# Substitutions in a minibinder against a DUF1330 protein

The target was a DUF1330 domain-containing protein from Gammaproteobacteria, and the sequence used may represent a single domain of it.

Target sequence: MTFYSVMAITPTDDSWVPEYMRAIKGLVDKHHGQFLARTNRHQRLEGRGEDAAVRIIVAWPSKQAALDFLNDAEYAPHLAARSRGAINHHFLIEGCVNL

The site combined a helical stretch of the target (W16, V17, P18, M21, R22, I24, K25), strand residues (I9, P11, F35, R38, A53, V54) and loop residues (D14, S15, N40). It presented both hydrophobic surface and charged side chains, mostly basic ones, to a 91-residue minibinder.

Starting binder sequence: NKLSPEIKEKALKDLRSILAGVESDDYDPFDASDPVIDIKDAARDSGLLSPEQMEELSRLVKKLVVLLNFNGEKADKIAAVKALIEFAEKN

Co-folded model of the target and the binder:
Amino acid sequence: MTFYSVMAITPTDDSWVPEYMRAIKGLVDKHHGQFLARTNRHQRLEGRGEDAAVRIIVAWPSKQAALDFLNDAEYAPHLAARSRGAINHHFLIEGCVNL
Amino acid sequence: NKLSPEIKEKALKDLRSILAGVESDDYDPFDASDPVIDIKDAARDSGLLSPEQMEELSRLVKKLVVLLNFNGEKADKIAAVKALIEFAEKN
Repeated sequence: MTFYSVMAITPTDDSWVPEYMRAIKGLVDKHHGQFLARTNRHQRLEGRGEDAAVRIIVAWPSKQAALDFLNDAEYAPHLAARSRGAINHHFLIEGCVNL
Repeated sequence: NKLSPEIKEKALKDLRSILAGVESDDYDPFDASDPVIDIKDAARDSGLLSPEQMEELSRLVKKLVVLLNFNGEKADKIAAVKALIEFAEKN
């Protein structure tokens, strides 16, 4: 069952960015994720809140793949750096219609 | 204190390719970021630049990588790539 990471990221400090960019594509690939969107070209159609600097959608082959990525020890220092250096909104959602 | 010819040649080749991609809106930010960061790492590992040159290079690399991967304007991206090209040509 496909799961999706849905993220909105706004850096508050940019010192972490080069090392993060070097690592992130390979770590997502390692866990079989696929970037479906990664863009600053987004338009608010409804709702309130501040715009994000980038919006991201990653498709995962399973929930476990997404969690294994999130918990990967190699990712841990990069996740910590992003958590300190950005405003992050991050959801993992099931890729089905289930209410 | 100068970049080796090998580092300079690769840097200029990669940066000119990135500039063309930015100008045409035809590039992958992840793929573009790696060769930019490689310039800094190669220069640092060579030990050929002064601390002042390395600080300037690191600042230029960070600026471009941030612009490529977040909400950078096209004109700002072009200016940042050109600043790195100028650095590589002069050093």

All structures and outcomes described here were computed, not measured.

In the starting model, binder helix 2 placed F30 against target I24, K25, F35 and R38, and I37 against target P18 and R22. Its D31 paired with target K25, while D34, D38 and D41 paired with target R22. Binder helix 3 contributed K62, V65, V66 and N69, followed by loop residues F70 and N71. All substitutions were in the binder, and each variant was compared with the parent sequence, meaning the best design up to that point.

## D28→G + G72→Q

The variant carrying D28→G + G72→Q ranked lower than the parent sequence. Both positions lay in loops at the interface edge. D28 had only grazed target K25, and glycine lost that contact. Q72 rested against target N40 and hydrogen-bonded to its backbone, and binder N71 also gained a bond to N40.

However, the backbone hydrogen bonds linking binder N69 to target R38 and binder F70 to target N40 disappeared, as did N71's contact with target A53. The new bonds may have been a poor exchange for the old arrangement.

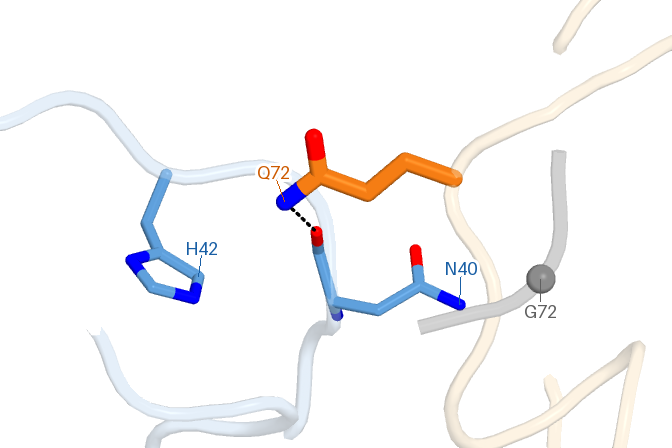
G72→Q near target N40 and H42, with the old binder laid onto the new pose, the old side chain in gray, the new one in orange and target residues in blue. Dashes in these pictures mark polar contacts in a single prediction; the description keeps to bonds found in a majority of the models.

## D31→S + N69→M

D31→S + N69→M gave a large predicted loss. Serine in helix 2 could not replace D31's salt bridge to target K25. In helix 3, methionine still touched target M21 but lacked N69's packing and hydrogen bonds with target R38. Binder L68 gained a backbone hydrogen bond to target N40, while binder F30, D34 and V65 each lost a contact. Removing polar pairings from both helices probably loosened the fit. The parent sequence was kept.

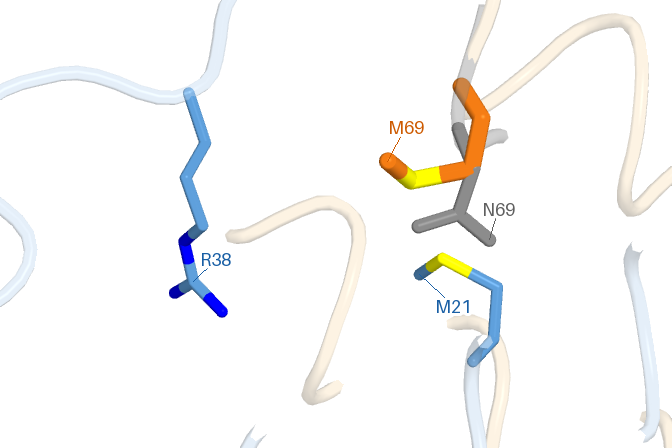
N69→M with target M21 and R38.

## F70→I + N71→H

The calculation disfavored F70→I + N71→H. The F70 ring had lain against target P11, V17, A53 and V54. Isoleucine kept most of this, along with the backbone hydrogen bond to target N40, but did not reach A53. H71 also left A53 and only brushed N40. On helix 3, K62 stopped packing against target D14, and V65 shifted from target M21 to P18. A smaller, branched side chain may have filled the hydrophobic patch less well, although the histidine could also have contributed.

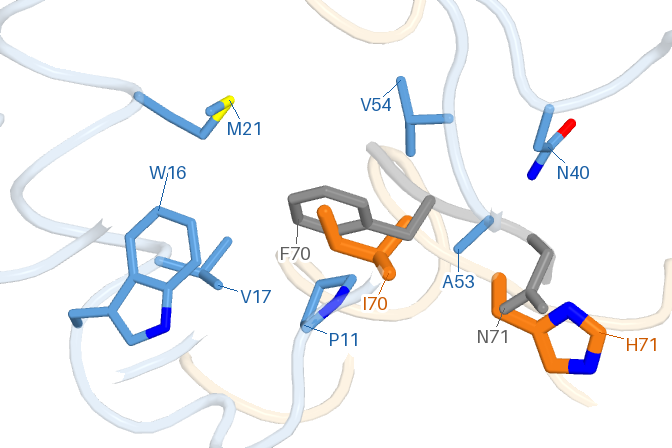
F70→I + N71→H among target P11, V17, N40, A53 and V54.

## D31→W + I37→Y

D31→W + I37→Y ranked far lower. The complex could not be modelled reliably, so no new contacts could be assigned. These helix 2 substitutions removed the acidic partner of target K25 and put a large ring where isoleucine had fitted against target P18 and R22. Lost charge pairing and crowding were both plausible causes.

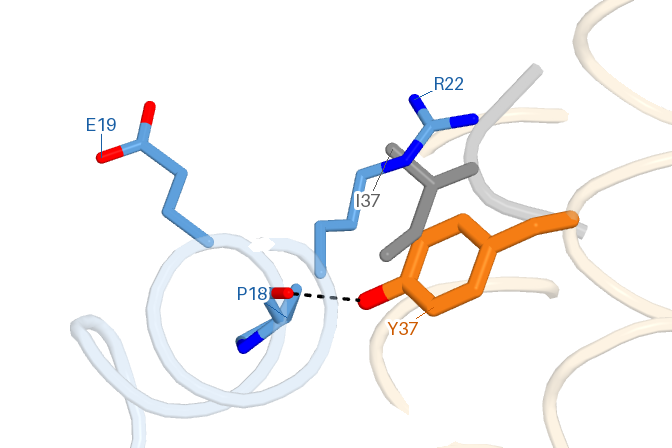
I37→Y beside target P18, E19 and R22.

## V65→D + N69→K

V65→D + N69→K was predicted to be very harmful, and the binder's placement became uncertain. Both original helix 3 residues had touched target M21, and N69 had hydrogen-bonded to target R38. Aspartate would bring a charge against a hydrophobic side chain, and lysine would bring a positive charge near an arginine. Either mismatch could have explained the result.

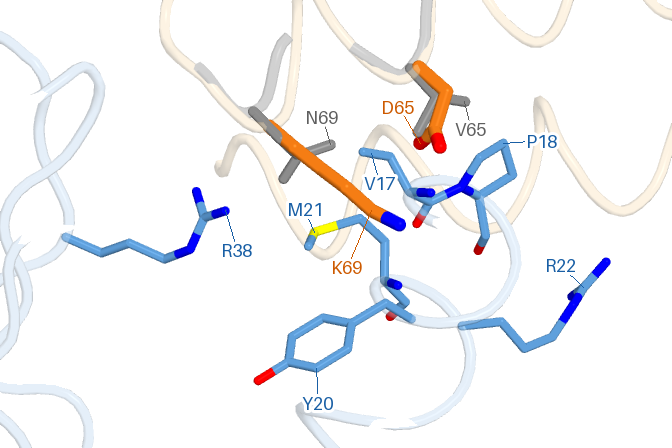
V65→D + N69→K laid onto the earlier design's pose, near target V17, P18, M21 and R38.

## I37→W + K62→W

A large predicted loss followed I37→W + K62→W. No dependable model of the complex emerged. I37 and K62 had approached target P18 from different helices, and K62 had also formed a salt bridge with target D14. The tryptophans may have been too bulky to let the binder settle against the target helix.

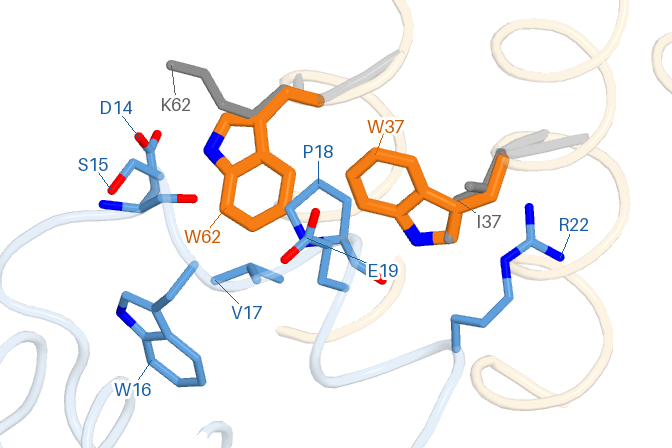
I37→W + K62→W laid onto the earlier design's pose, around target D14, P18 and R22.

## F30→M + E73→T

F30→M + E73→T produced a predicted gain and became the parent sequence. In helix 2, M30 kept the phenylalanine's contacts with target K25, F35 and R38 and exchanged I24 for M21. Binder F70 additionally reached target I9. Flexible methionine may have adapted better than a rigid ring to this surface, which included the aliphatic stems of lysine and arginine. Loop position 73 had no lasting contact before or after, but an indirect contribution could not be excluded.

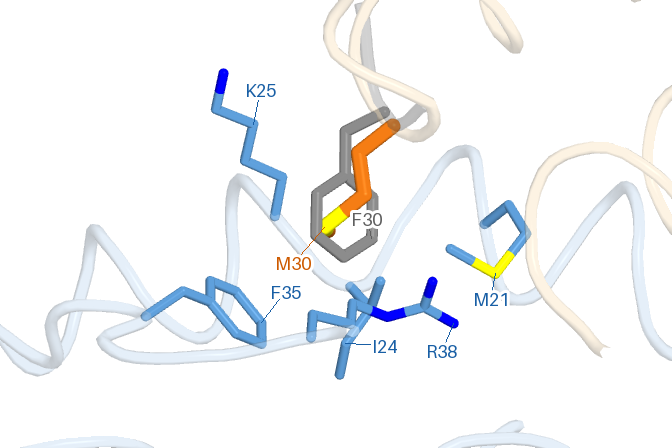
F30→M among target M21, I24, K25, F35 and R38.

## D31→Q + F70→I

D31→Q + F70→I was strongly disfavored by the calculation. Neutral glutamine did not preserve the salt bridge to target K25. I70 retained target P11, V17 and V54 and the backbone bond to N40, but missed I9 and A53. Binder N71 also lost A53, while V65 gained target P18. As with serine earlier, removing the charge at 31 accompanied a large drop, suggesting that it mattered, though it was never changed alone.

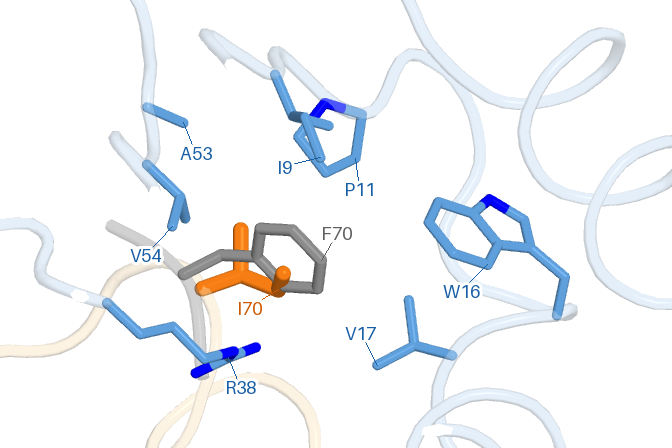
F70→I with target I9, P11, V17, A53 and V54.

## D34→P + F70→Y

With D34→P + F70→Y, the design ranked lower. Proline removed a salt bridge to target R22 and may have perturbed helix 2. Y70 reached target W16 and M21 and hydrogen-bonded to R38, but gave up I9, A53 and the backbone bond to N40. The hydroxyl may have pulled the ring into a less suitable position. New polar links, from binder I37 to target R22 and binder K40 to target E19, did not compensate.

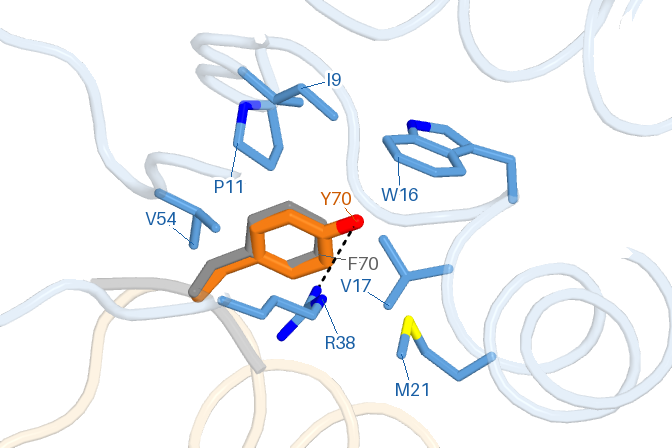
F70→Y among target I9, W16, M21, R38 and V54.

## M30→F + F70→Y

M30→F + F70→Y was predicted to be harmful. The restored phenylalanine traded target M21 back for I24. Y70 kept target I9 this time and again reached W16 and M21, but lost A53 and the backbone bond to N40. Binder N71 also left A53. Both tyrosine variants thus shared losses at A53 and N40, a possible reason for their lower ranking, although the reversion at 30 may have cost something too.

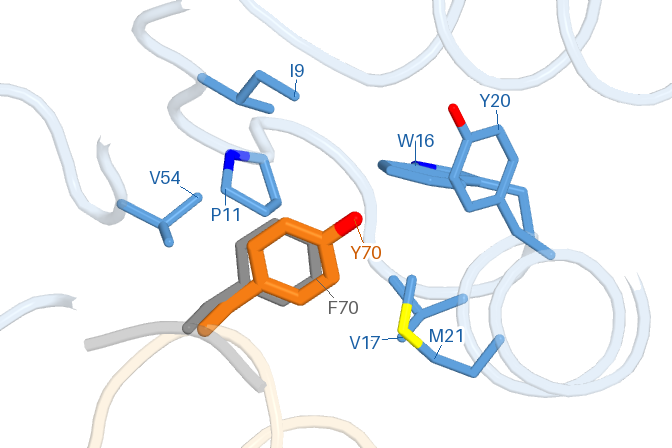
F70→Y near target I9, P11, W16, V17, M21 and V54.

## D38→N + V66→I

The calculation gave D38→N + V66→I a much lower rank. Asparagine resembles aspartate in shape but is uncharged, and the salt bridge to target R22 vanished. I66 touched target D14 and V17, as valine had. Elsewhere, binder D34 lost its bridge to R22, M30 lost target M21, and N69 lost its backbone bond to target R38. Weaker charge pairing or extra bulk on helix 3 could have caused this wider disruption.

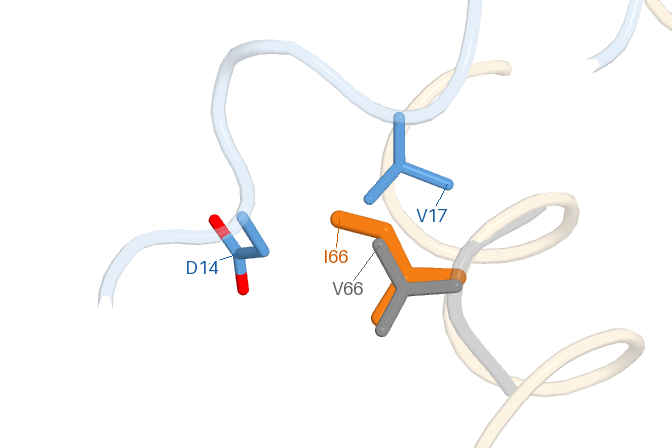
V66→I beside target D14 and V17.

## S33→T + D38→S

S33→T + D38→S brought a predicted loss. In helix 2, threonine turned a marginal contact with target M21 into proper packing, but S38 only skimmed target R22. Binder V65 lost M21, and K62 stopped packing against target D14. Together with the asparagine variant, this suggested that position 38 benefited from a negative charge.

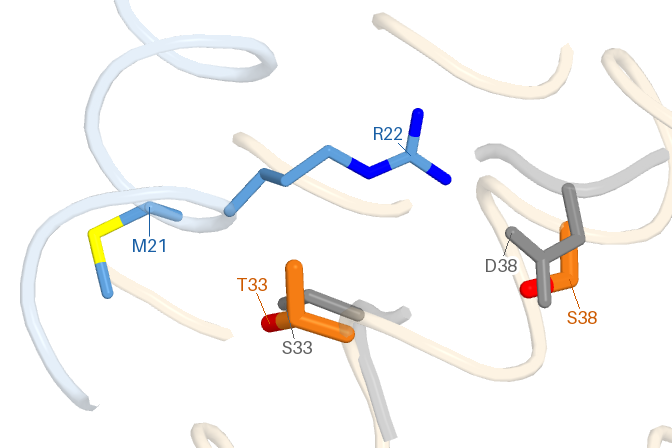
S33→T + D38→S with target M21 and R22.

## K62→A + V66→T

The calculation favored K62→A + V66→T, and both helix 3 substitutions entered the parent sequence. A62 still touched target D14 and P18, without lysine's salt bridge. T66 kept target D14 and V17 and added P11, while binder V65 gained P18. The salt bridge between binder D25 and target R41 also disappeared, so neither bridge seemed essential. Alanine may have allowed a closer approach, and threonine offered valine's shape with a hydroxyl plausibly better suited to the neighboring aspartate.

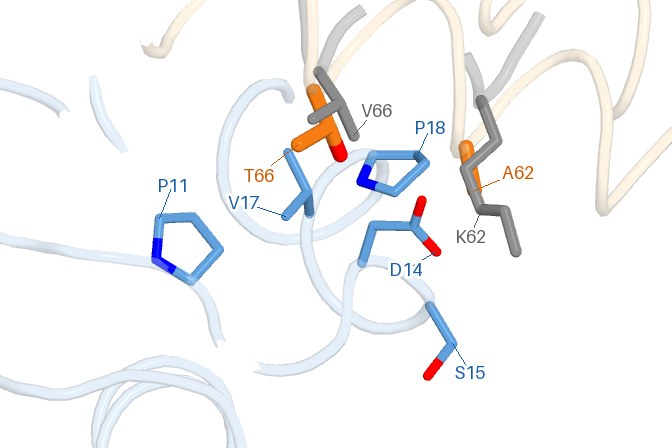
K62→A + V66→T against target P11, D14, V17 and P18.

## F70→D + N71→S

F70→D + N71→S ranked far below the parent sequence. D70 kept the backbone hydrogen bond to target N40 but lost all of the ring's packing against I9, P11, V17, A53 and V54. S71 replaced packing against target A53 with a hydrogen bond between backbones. These bonds apparently could not make up for a short, charged side chain facing a hydrophobic patch.

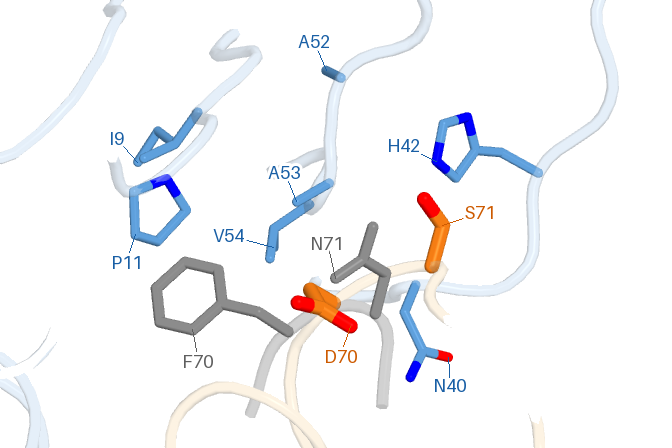
F70→D + N71→S near target I9, P11, N40, A53 and V54.

## V36→I + I37→V

V36→I + I37→V was predicted to be helpful and was carried forward. Position 36 in helix 2 had no persistent target contact with either residue. V37 touched target P18 and R22, as isoleucine had, and binder V65 gained target V17. The smaller valine may have let the helices sit closer, but the contacts explained little of the gain.

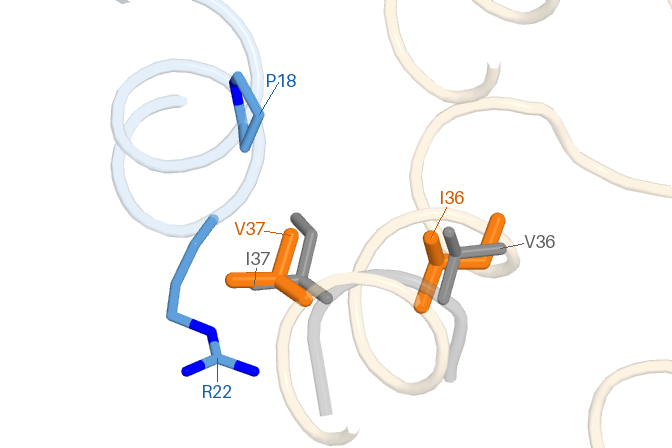
V36→I + I37→V with target P18 and R22.

## A62→F + F70→N

For A62→F + F70→N, the predicted loss was large. The calculation found no trustworthy binding arrangement. Phenylalanine added bulk where alanine had met target D14 and P18, and asparagine replaced the ring covering the target's hydrophobic patch. Both echoed earlier unfavorable variants, with tryptophan at 62 and aspartate at 70. The parent sequence was retained.

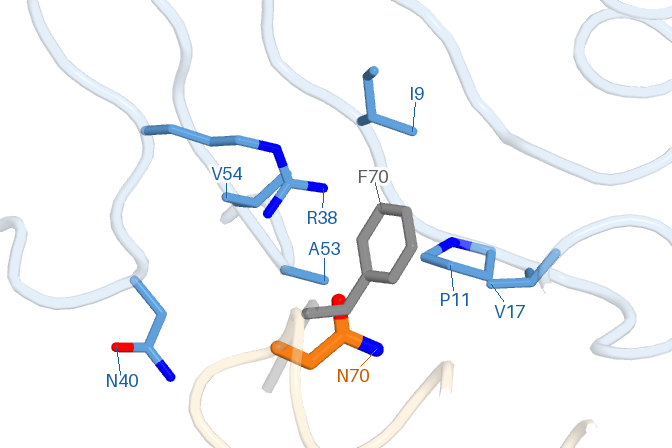
F70→N laid onto the earlier design's pose, among target I9, P11, V17, N40, A53 and V54.

## The resulting design

The best design carried F30→M + V36→I + I37→V + K62→A + V66→T + E73→T. It ranked far higher than the start, and its interface was predicted with confidence.

Final binder sequence: NKLSPEIKEKALKDLRSILAGVESDDYDPMDASDPIVDIKDAARDSGLLSPEQMEELSRLVAKLVTLLNFNGTKADKIAAVKALIEFAEKN

In its model, binder D34 met target R22 through a backbone hydrogen bond, V61 touched target P18, and T66 packed only against target D14.

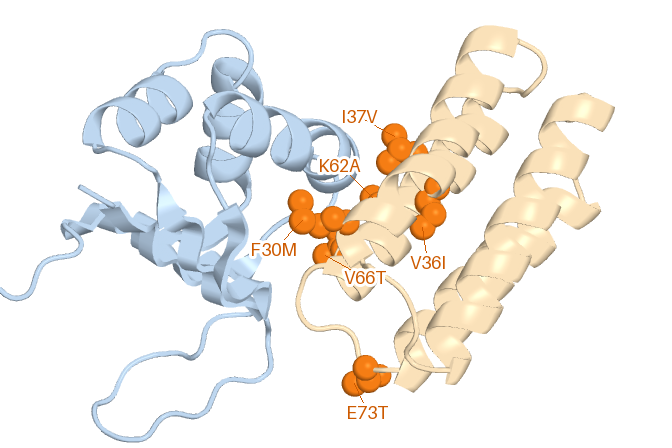
The whole final complex, with the target in pale blue, the binder in pale orange and side chains that differ from the start as orange spheres.

## What this target wants from a binder

Because substitutions came in pairs, single-position preferences remained inferences. The predictions favored phenylalanine at binder position 70, covering target I9, P11, V17, A53 and V54, with N69 and F70 making backbone hydrogen bonds to target R38 and N40. They favored flexible, hydrophobic methionine at 30 and aspartates facing the target's basic residues: binder D31 for K25, and binder D38 and D41 for R22, with D34 alongside. Around target D14, V17, P18 and M21, they favored compact binder side chains, namely V37, A62, V65 and T66.

The predictions argued against aromatic bulk at binder positions 37 and 62, neutral replacements for D31 or D38, proline at 34, and charges at 65 and 69. They also disfavored every variant that replaced N69, F70 or N71, even when new contacts appeared.